User: How does a small helical protein grip a surface made mostly of loops, where acidic side chains sit among glycines and scattered nonpolar groups? The target is an RlpA-like double-psi beta-barrel domain-containing protein from Pentapetalae, and the binder has 75 residues.

Target: MKWSSVEAQTCNPSGKIRGKNAPPRQCNKENDSDCCVDGKLYPTYKCSPPVSSHTKATLTINSFEKGGDGGAPSECDNKYHPDNTHVVALSSGWFNNGGRCLNYITIYGNGKSVKAKVVDECDSTMGCDIDHDYQPPCPNNIVDASKAAWEALGVPESEWGGLDIYWSDA

Starting binder: LDELHQRALELARAELPPKMYYKFRKALEKYGGAMSPEDRARFEELAESGDAEAMYDFFMNFMFRKRAEEFAAAQ

In silico complex, binder last:
Amino acid sequence: MKWSSVEAQTCNPSGKIRGKNAPPRQCNKENDSDCCVDGKLYPTYKCSPPVSSHTKATLTINSFEKGGDGGAPSECDNKYHPDNTHVVALSSGWFNNGGRCLNYITIYGNGKSVKAKVVDECDSTMGCDIDHDYQPPCPNNIVDASKAAWEALGVPESEWGGLDIYWSDA
Amino acid sequence: LDELHQRALELARAELPPKMYYKFRKALEKYGGAMSPEDRARFEELAESGDAEAMYDFFMNFMFRKRAEEFAAAQ
Repeated sequence: MKWSSVEAQTCNPSGKIRGKNAPPRQCNKENDSDCCVDGKLYPTYKCSPPVSSHTKATLTINSFEKGGDGGAPSECDNKYHPDNTHVVALSSGWFNNGGRCLNYITIYGNGKSVKAKVVDECDSTMGCDIDHDYQPPCPNNIVDASKAAWEALGVPESEWGGLDIYWSDA
Repeated sequence: LDELHQRALELARAELPPKMYYKFRKALEKYGGAMSPEDRARFEELAESGDAEAMYDFFMNFMFRKRAEEFAAAQ
């Protein structure tokens, strides 16, 4: 068996967590937030798909500013980052316990590219609790990018929030 | 975790936003035992002062140094 025919190229869930409805005002879907659904099972991941010169991912959007979506300074440098800088958070497997911190990646999407600095983790290992705003664990294939990165790819603002992309280490 | 770490976690839970608390708890669990006596004394001073943000900033920057050392050693 090629167990692993899938081992380097397959990333299995590390477990599951059961969603709970957020307490009042703890998660608001109207502000583009996903909220955990009571009773729904969400997979967790300690790994991500293999990295290559064109790694497939989903681009999402986040603010890394103080008072923005993140709520805490970025893990790589303990700083907030302005919305006009090209910065990203990566799913836990690609974040690699900080191994990509402050390195650049190149994002390819919408027929364009942009270099962005890795500053934070999109936590795929936990979720659906107060510490994660009662949101699901991050999927294992996310590049969570600043507004400036979306603008540099030329994506119309009405289409921000989800885009199939490729990325590479820069 | 020792008594200092417990007091630090209590301060962090009480004073920091939940996401910062989570990052701090993970960092303390992994690197809390790696502080030098000098770093530990400074950390304790900050924890006793009640300035949760200063305590957080200090420990996270300590963690950043240790993580960088780990990745350099793995080269």

Reply: It must offset the cost of pulling water away from charged groups and exposed backbone, through both polar pairing and close fit. Every structure and binding outcome here is computed, with none measured. Each step is compared with the baseline, the best design so far.

User: The binder's Tyr56 grazes the target's Pro73 and Asn78, and its Met63 grazes Glu75. Do phenylalanine in place of Tyr56 and glutamine in place of Met63 enhance affinity?

Reply: Yes, predicted affinity is enhanced, and both swaps enter the baseline. Phe56 rests against the target's Pro73, Gln63 still only brushes Glu75, and the binder's Met60 now meets Asn78. A nonpolar ring plausibly suits proline, though neither swap can be credited alone.

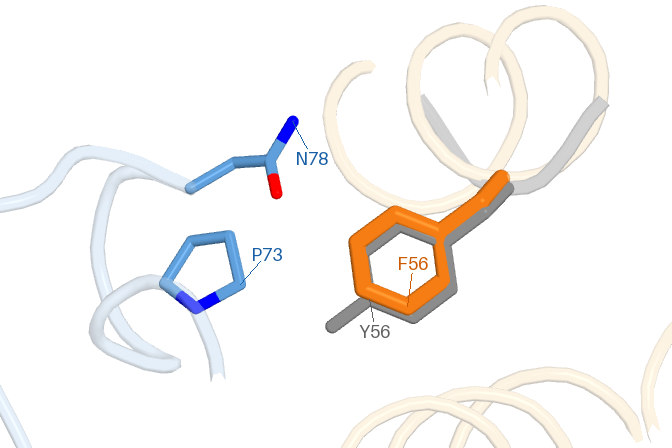
Phenylalanine in place of Tyr56 near the target's Pro73 and Asn78, with the old side chain gray, the new one orange and target residues blue. These views use one predicted model apiece and draw its polar contacts as dashes; the discussion ignores those that don't recur across predictions.

User: The binder's Phe71 hardly reaches the target's Gly99. Would lysine in place of Phe71 be a gain or a loss?

Reply: A large predicted gain, so it is kept. Lys71 hydrogen bonds to the target's Cys101 backbone and Asn103. Elsewhere, the binder's Lys26 gains a salt bridge to Glu75, and its Asn61 a hydrogen bond to Asn78. A flexible amine probably reaches polar partners that the ring cannot use.

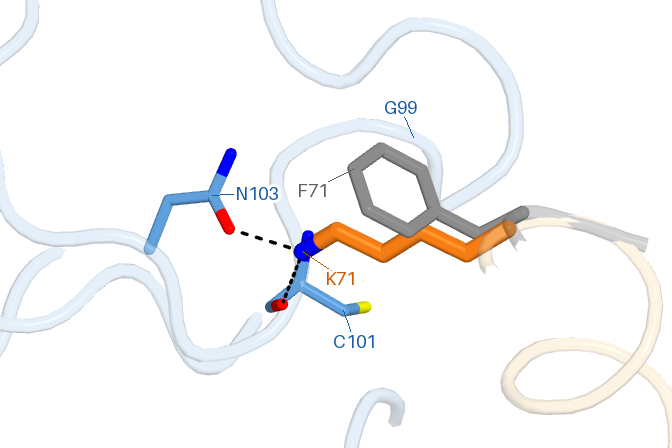
Lysine in place of Phe71, with the target's Gly99, Cys101 and Asn103.

User: The binder's Pro18 lies against the target's Ile130 and Asp131, and its Met60 against Asn78. What is expected from phenylalanine in place of Pro18 and leucine in place of Met60?

Reply: Binding is likely much impaired, with no reliable pose predicted, so the baseline stands. A bulky ring may crowd the target loop, or branched leucine may fit less readily than methionine.

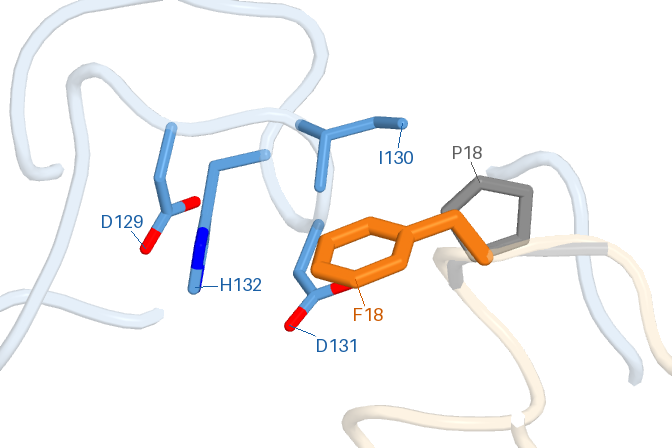
Phenylalanine in place of Pro18, overlaid on the earlier pose near the target's Ile130 and Asp131.

User: The binder's Lys19 hydrogen bonds to the target's Asp69 and Gly70 backbone and pairs with Asp133. Its Tyr22 hydrogen bonds to Asp123 and covers Asp131 and His132. How does glutamine in place of Lys19, with asparagine in place of Tyr22, rank?

Reply: Far below the baseline in predicted binding, and both are dropped. No dependable pose emerges. Losing a positive charge and a long ring together probably weakens the hold on this acidic patch.

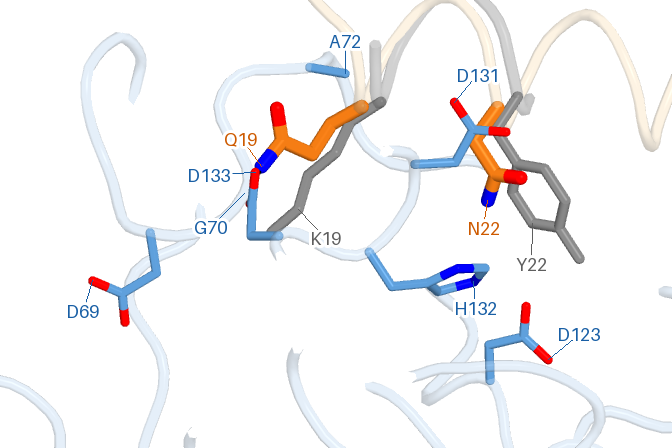
Glutamine in place of Lys19 and asparagine in place of Tyr22, near the target's Asp69, Asp123, His132 and Asp133.

User: The binder's Lys19 has those same partners, and its Asn61 bonds to the target's Asn78. Do arginine in place of Lys19 and histidine in place of Asn61 improve binding, or are they a liability?

Reply: The pair is a severe predicted liability and is discarded. The binder's placement becomes uncertain. Arginine keeps the charge, so its broader tip may fit poorly, or histidine may disrupt the bond to Asn78.

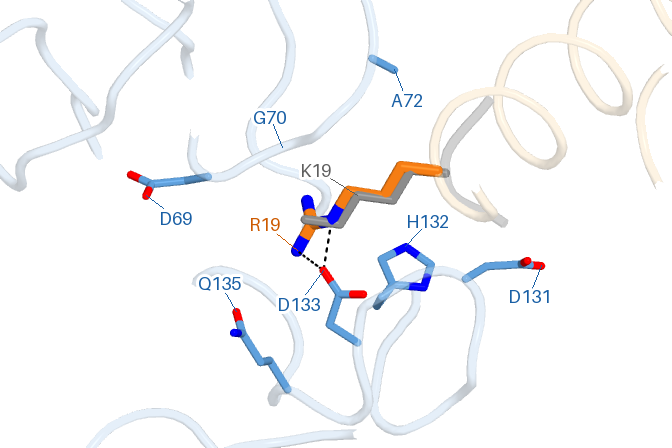
Arginine in place of Lys19, near the target's Asp69, Gly70 and Asp133.

User: The binder's Lys23 pairs with the target's Asp120 and bonds to the Pro73 backbone. Its Arg67 pairs with Glu75 and touches Gly98. Should I expect glutamate in place of both Lys23 and Arg67 to leave binding intact, or change it?

Reply: Expect a change, much for the worse, so neither is kept. There is no trustworthy pose, but both swaps put negative charge opposite target carboxylates, making repulsion a likely cause.

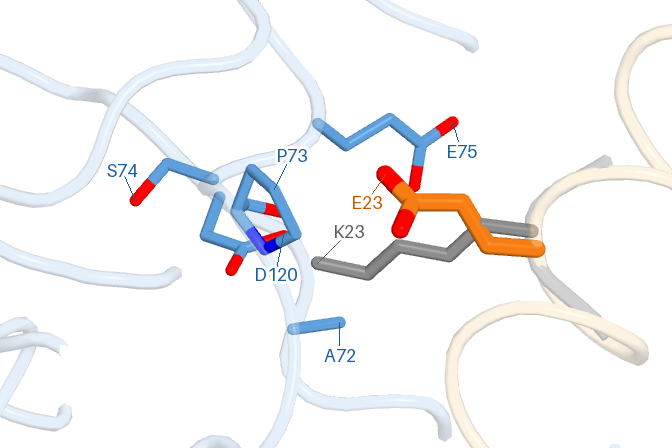
Glutamate in place of Lys23, overlaid on the earlier pose near the target's Pro73, Glu75 and Asp120.

User: The binder's Asp57 hydrogen bonds to the target's Asn78, and its Phe64 leans on Asp77 and Leu102. Do phenylalanine in place of Asp57 and leucine in place of Phe64 enhance affinity?

Reply: No, predicted affinity is greatly diminished, and the baseline stays. Phe57 meets the target's Pro73, while Leu64 meets Cys76, Asp77 and Asn78. The binder's Lys23 and Met60 gain polar contacts, but its Arg13 loses a salt bridge to Asp131 and its Lys19 loses the Asp69 backbone. Giving up Asp57's hydrogen bond may shift the binder, though the swaps are not separated.

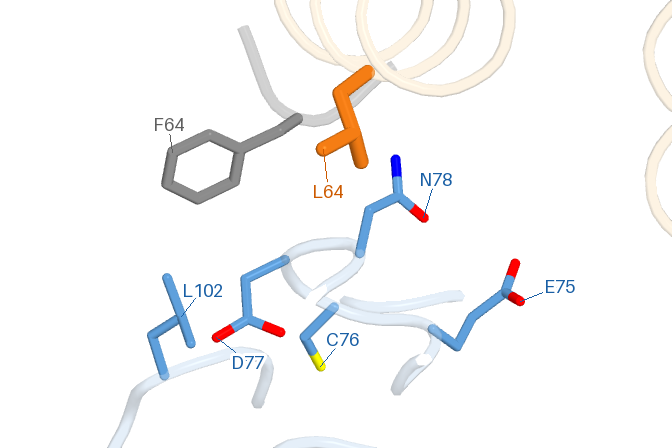
Leucine in place of Phe64, with the target's Cys76, Asp77, Asn78 and Leu102.

User: The binder's Phe64 still touches the target's Asp77 and Leu102, and its Arg67 touches Glu75 and Gly98. Would alanine in place of Phe64 and phenylalanine in place of Arg67 be a gain or a loss?

Reply: A predicted gain, and both join the baseline. Ala64 retains contact with the target's Asp77, while Phe67 lies across Cys76, Gly98 and Cys101. That packing may outweigh the lost Glu75 salt bridge, with alanine perhaps making room one helical turn away.

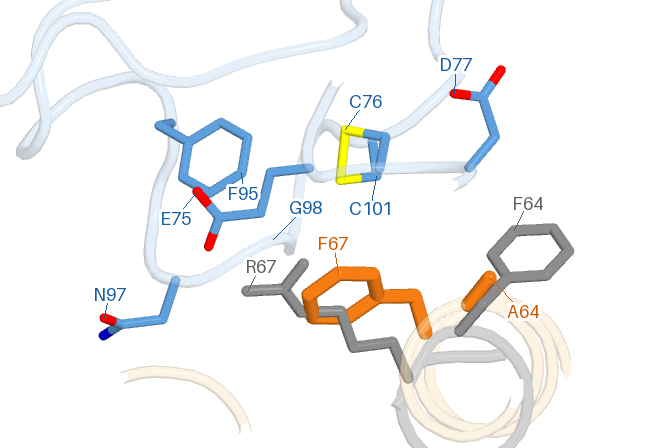
Phenylalanine in place of Arg67 and alanine in place of Phe64, near the target's Cys76, Asp77, Gly98 and Cys101.

User: The binder's Lys19 holds the target's Asp133 and Asp69 backbone, and its Phe67 covers that cysteine and glycine patch. What is expected from histidine in place of Lys19 and leucine in place of Phe67?

Reply: Binding is likely much impaired, and both are set aside. The prediction gives no firm pose. Histidine is shorter than lysine and mostly uncharged, while leucine lacks a flat face, so either could be responsible.

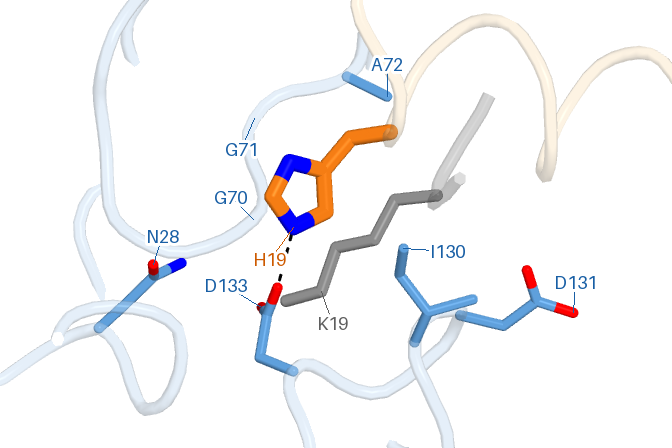
Histidine in place of Lys19, near the target's Gly70, Gly71 and Asp133.

User: The binder's Asn61 bonds to the target's Asn78, and its Ala64 touches Asp77. How does leucine in place of Asn61, with glutamine in place of Ala64, rank?

Reply: Far below the baseline in predicted binding, so neither carries forward. No convincing pose is found. Leucine's side chain cannot hydrogen bond, and glutamine may be awkward beside Phe67 in the binder.

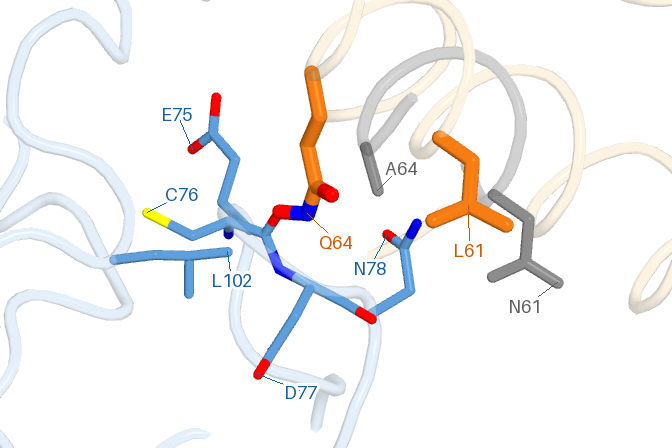
Glutamine in place of Ala64 and leucine in place of Asn61, near the target's Asp77 and Asn78.

User: The binder's Arg13 pairs with the target's Asp131, and its Asn61 with Asn78. Do asparagine in place of Arg13 and glutamate in place of Asn61 help, or are they a liability?

Reply: They are a major predicted liability, leaving the baseline unchanged. The pose is unresolved. Removing a positive charge and adding a negative one probably suits this acidic surface poorly.

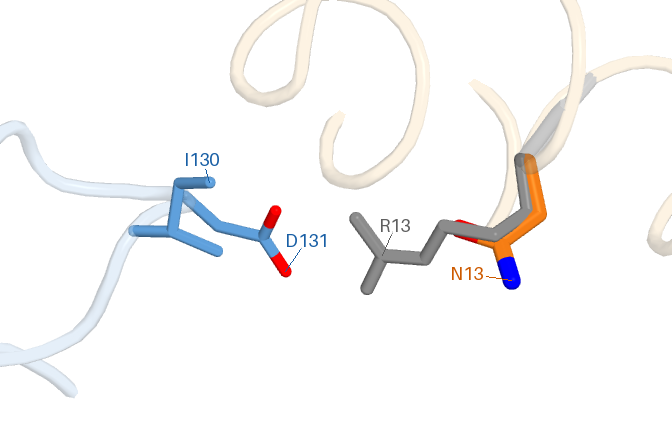
Asparagine in place of Arg13, overlaid on the earlier pose near the target's Ile130 and Asp131.

User: The binder's Met60 rests on the target's Asn78, and its Phe67 on Cys76, Gly98 and Cys101. Should histidine in place of Met60 and alanine in place of Phe67 leave binding intact, or change it?

Reply: They are predicted to change it, much for the worse, and are dropped. No reliable placement emerges. Both reduce nonpolar surface, which plausibly loosens the packing.

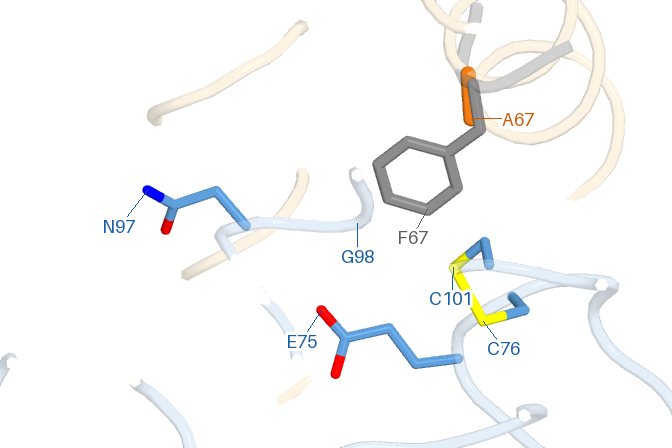
Alanine in place of Phe67, overlaid on the earlier pose near the target's Cys76, Gly98 and Cys101.

User: Does alanine in place of Asn61 alone, where the binder bonds to the target's Asn78, enhance affinity?

Reply: No, predicted affinity falls sharply, so Asn61 stays. Ala61 makes no consistent target contact. This isolated swap suggests that the short amide matters, and its loss could also contribute to the histidine, leucine and glutamate results at this position.

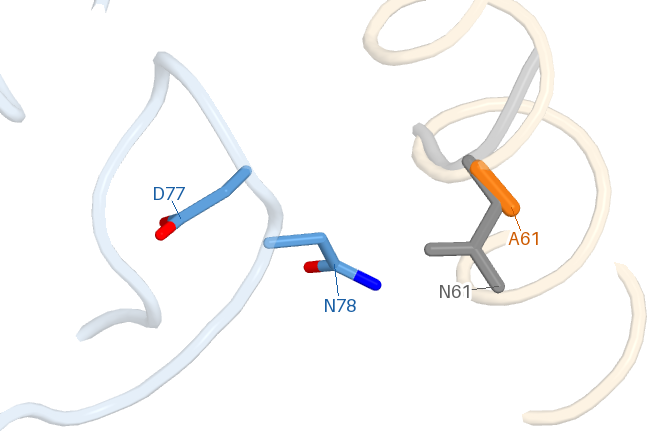
Alanine in place of Asn61, near the target's Asp77 and Asn78.

User: The binder's Tyr22 bonds to the target's Asp123, and its Lys23 to Asp120 and the Pro73 backbone. Would glutamate in place of Tyr22 and isoleucine in place of Lys23 be a gain or a loss?

Reply: A large predicted loss, and neither is kept. The binder adopts a different pose, with Glu22 finding no lasting partner and Ile23 touching the target's Gly71 and Ala72. The original polar contacts probably help set its orientation.

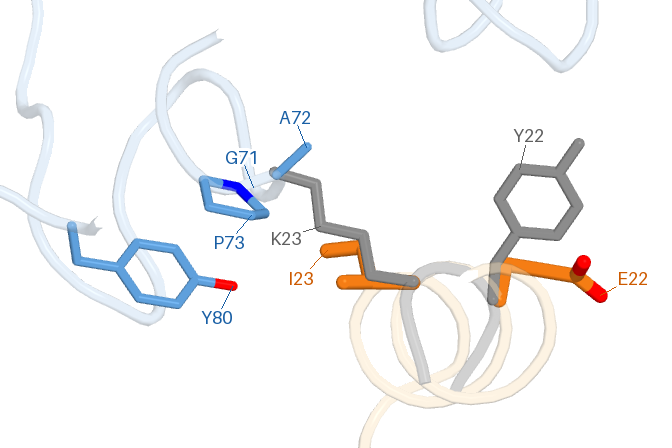
Isoleucine in place of Lys23 and glutamate in place of Tyr22, with the old binder overlaid on the new pose near the target's Gly71, Ala72 and Pro73.

User: The binder's Phe67 covers the target's Cys76, Gly98 and Cys101. What is expected from serine in place of Phe67 alone?

Reply: Binding is likely much impaired, with no assured pose, so Phe67 stays. This position seems to need a large side chain with a flat end. Arginine is workable in the earlier baselines, whereas every variant with glutamate, leucine, alanine or serine here fares poorly.

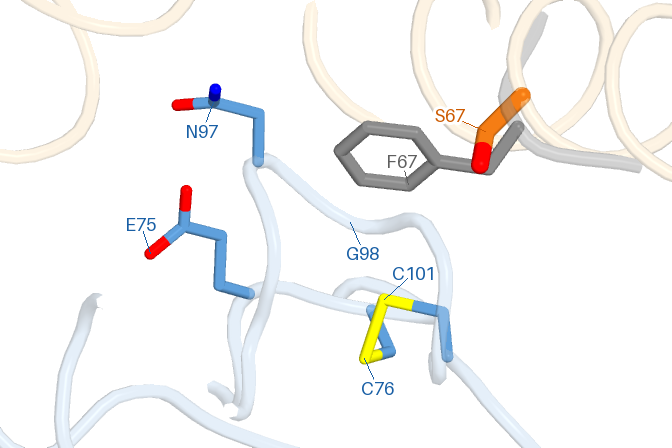
Serine in place of Phe67, overlaid on the earlier pose near the target's Cys76, Gly98 and Cys101.

User: Which design is best overall, and what does this target want?

Reply: The best carries Phe56, Gln63, Ala64, Phe67 and Lys71. Its predicted binding is far better than the start's, with a confidently modelled interface.

Final binder: LDELHQRALELARAELPPKMYYKFRKALEKYGGAMSPEDRARFEELAESGDAEAMFDFFMNFQARKFAEEKAAAQ

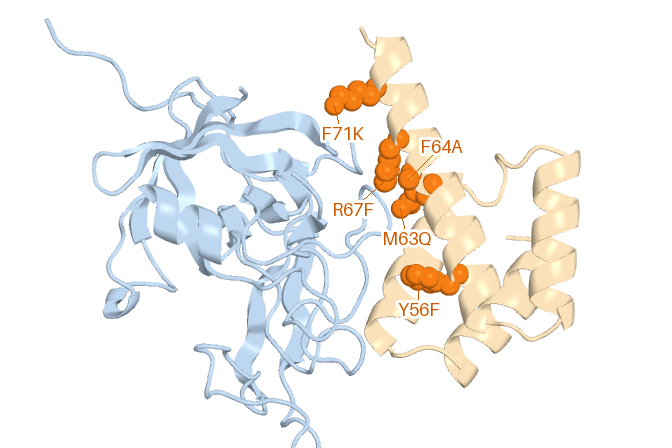
The final complex, with the target pale blue, the binder pale orange and side chains that differ from the start as orange spheres.

The predictions favor positive binder residues facing the target's acids: Arg13 at Asp131, Lys19 at Asp133, Lys23 at Asp120, and Lys26 at Glu75 and Glu121, with Tyr22 bonding to Asp123. Support for these comes from contacts and paired swaps.

Single swaps give firmer support to three binder positions: Asn61 for its amide bonding to the target's Asn78, Phe67 for its ring over Cys76, Gly98 and Cys101, and Lys71 for reaching the Cys101 backbone and Asn103. The binder's Phe56 on the target's Pro73, Asp57 and Met60 at Asn78, and small Ala64 at Asp77 complete the favored arrangement. The predictions argue against adding negative charge opposite the target's acids, trading hydrogen-bonding side chains for nonpolar ones at Asn78, or shrinking the binder's side chain at position 67.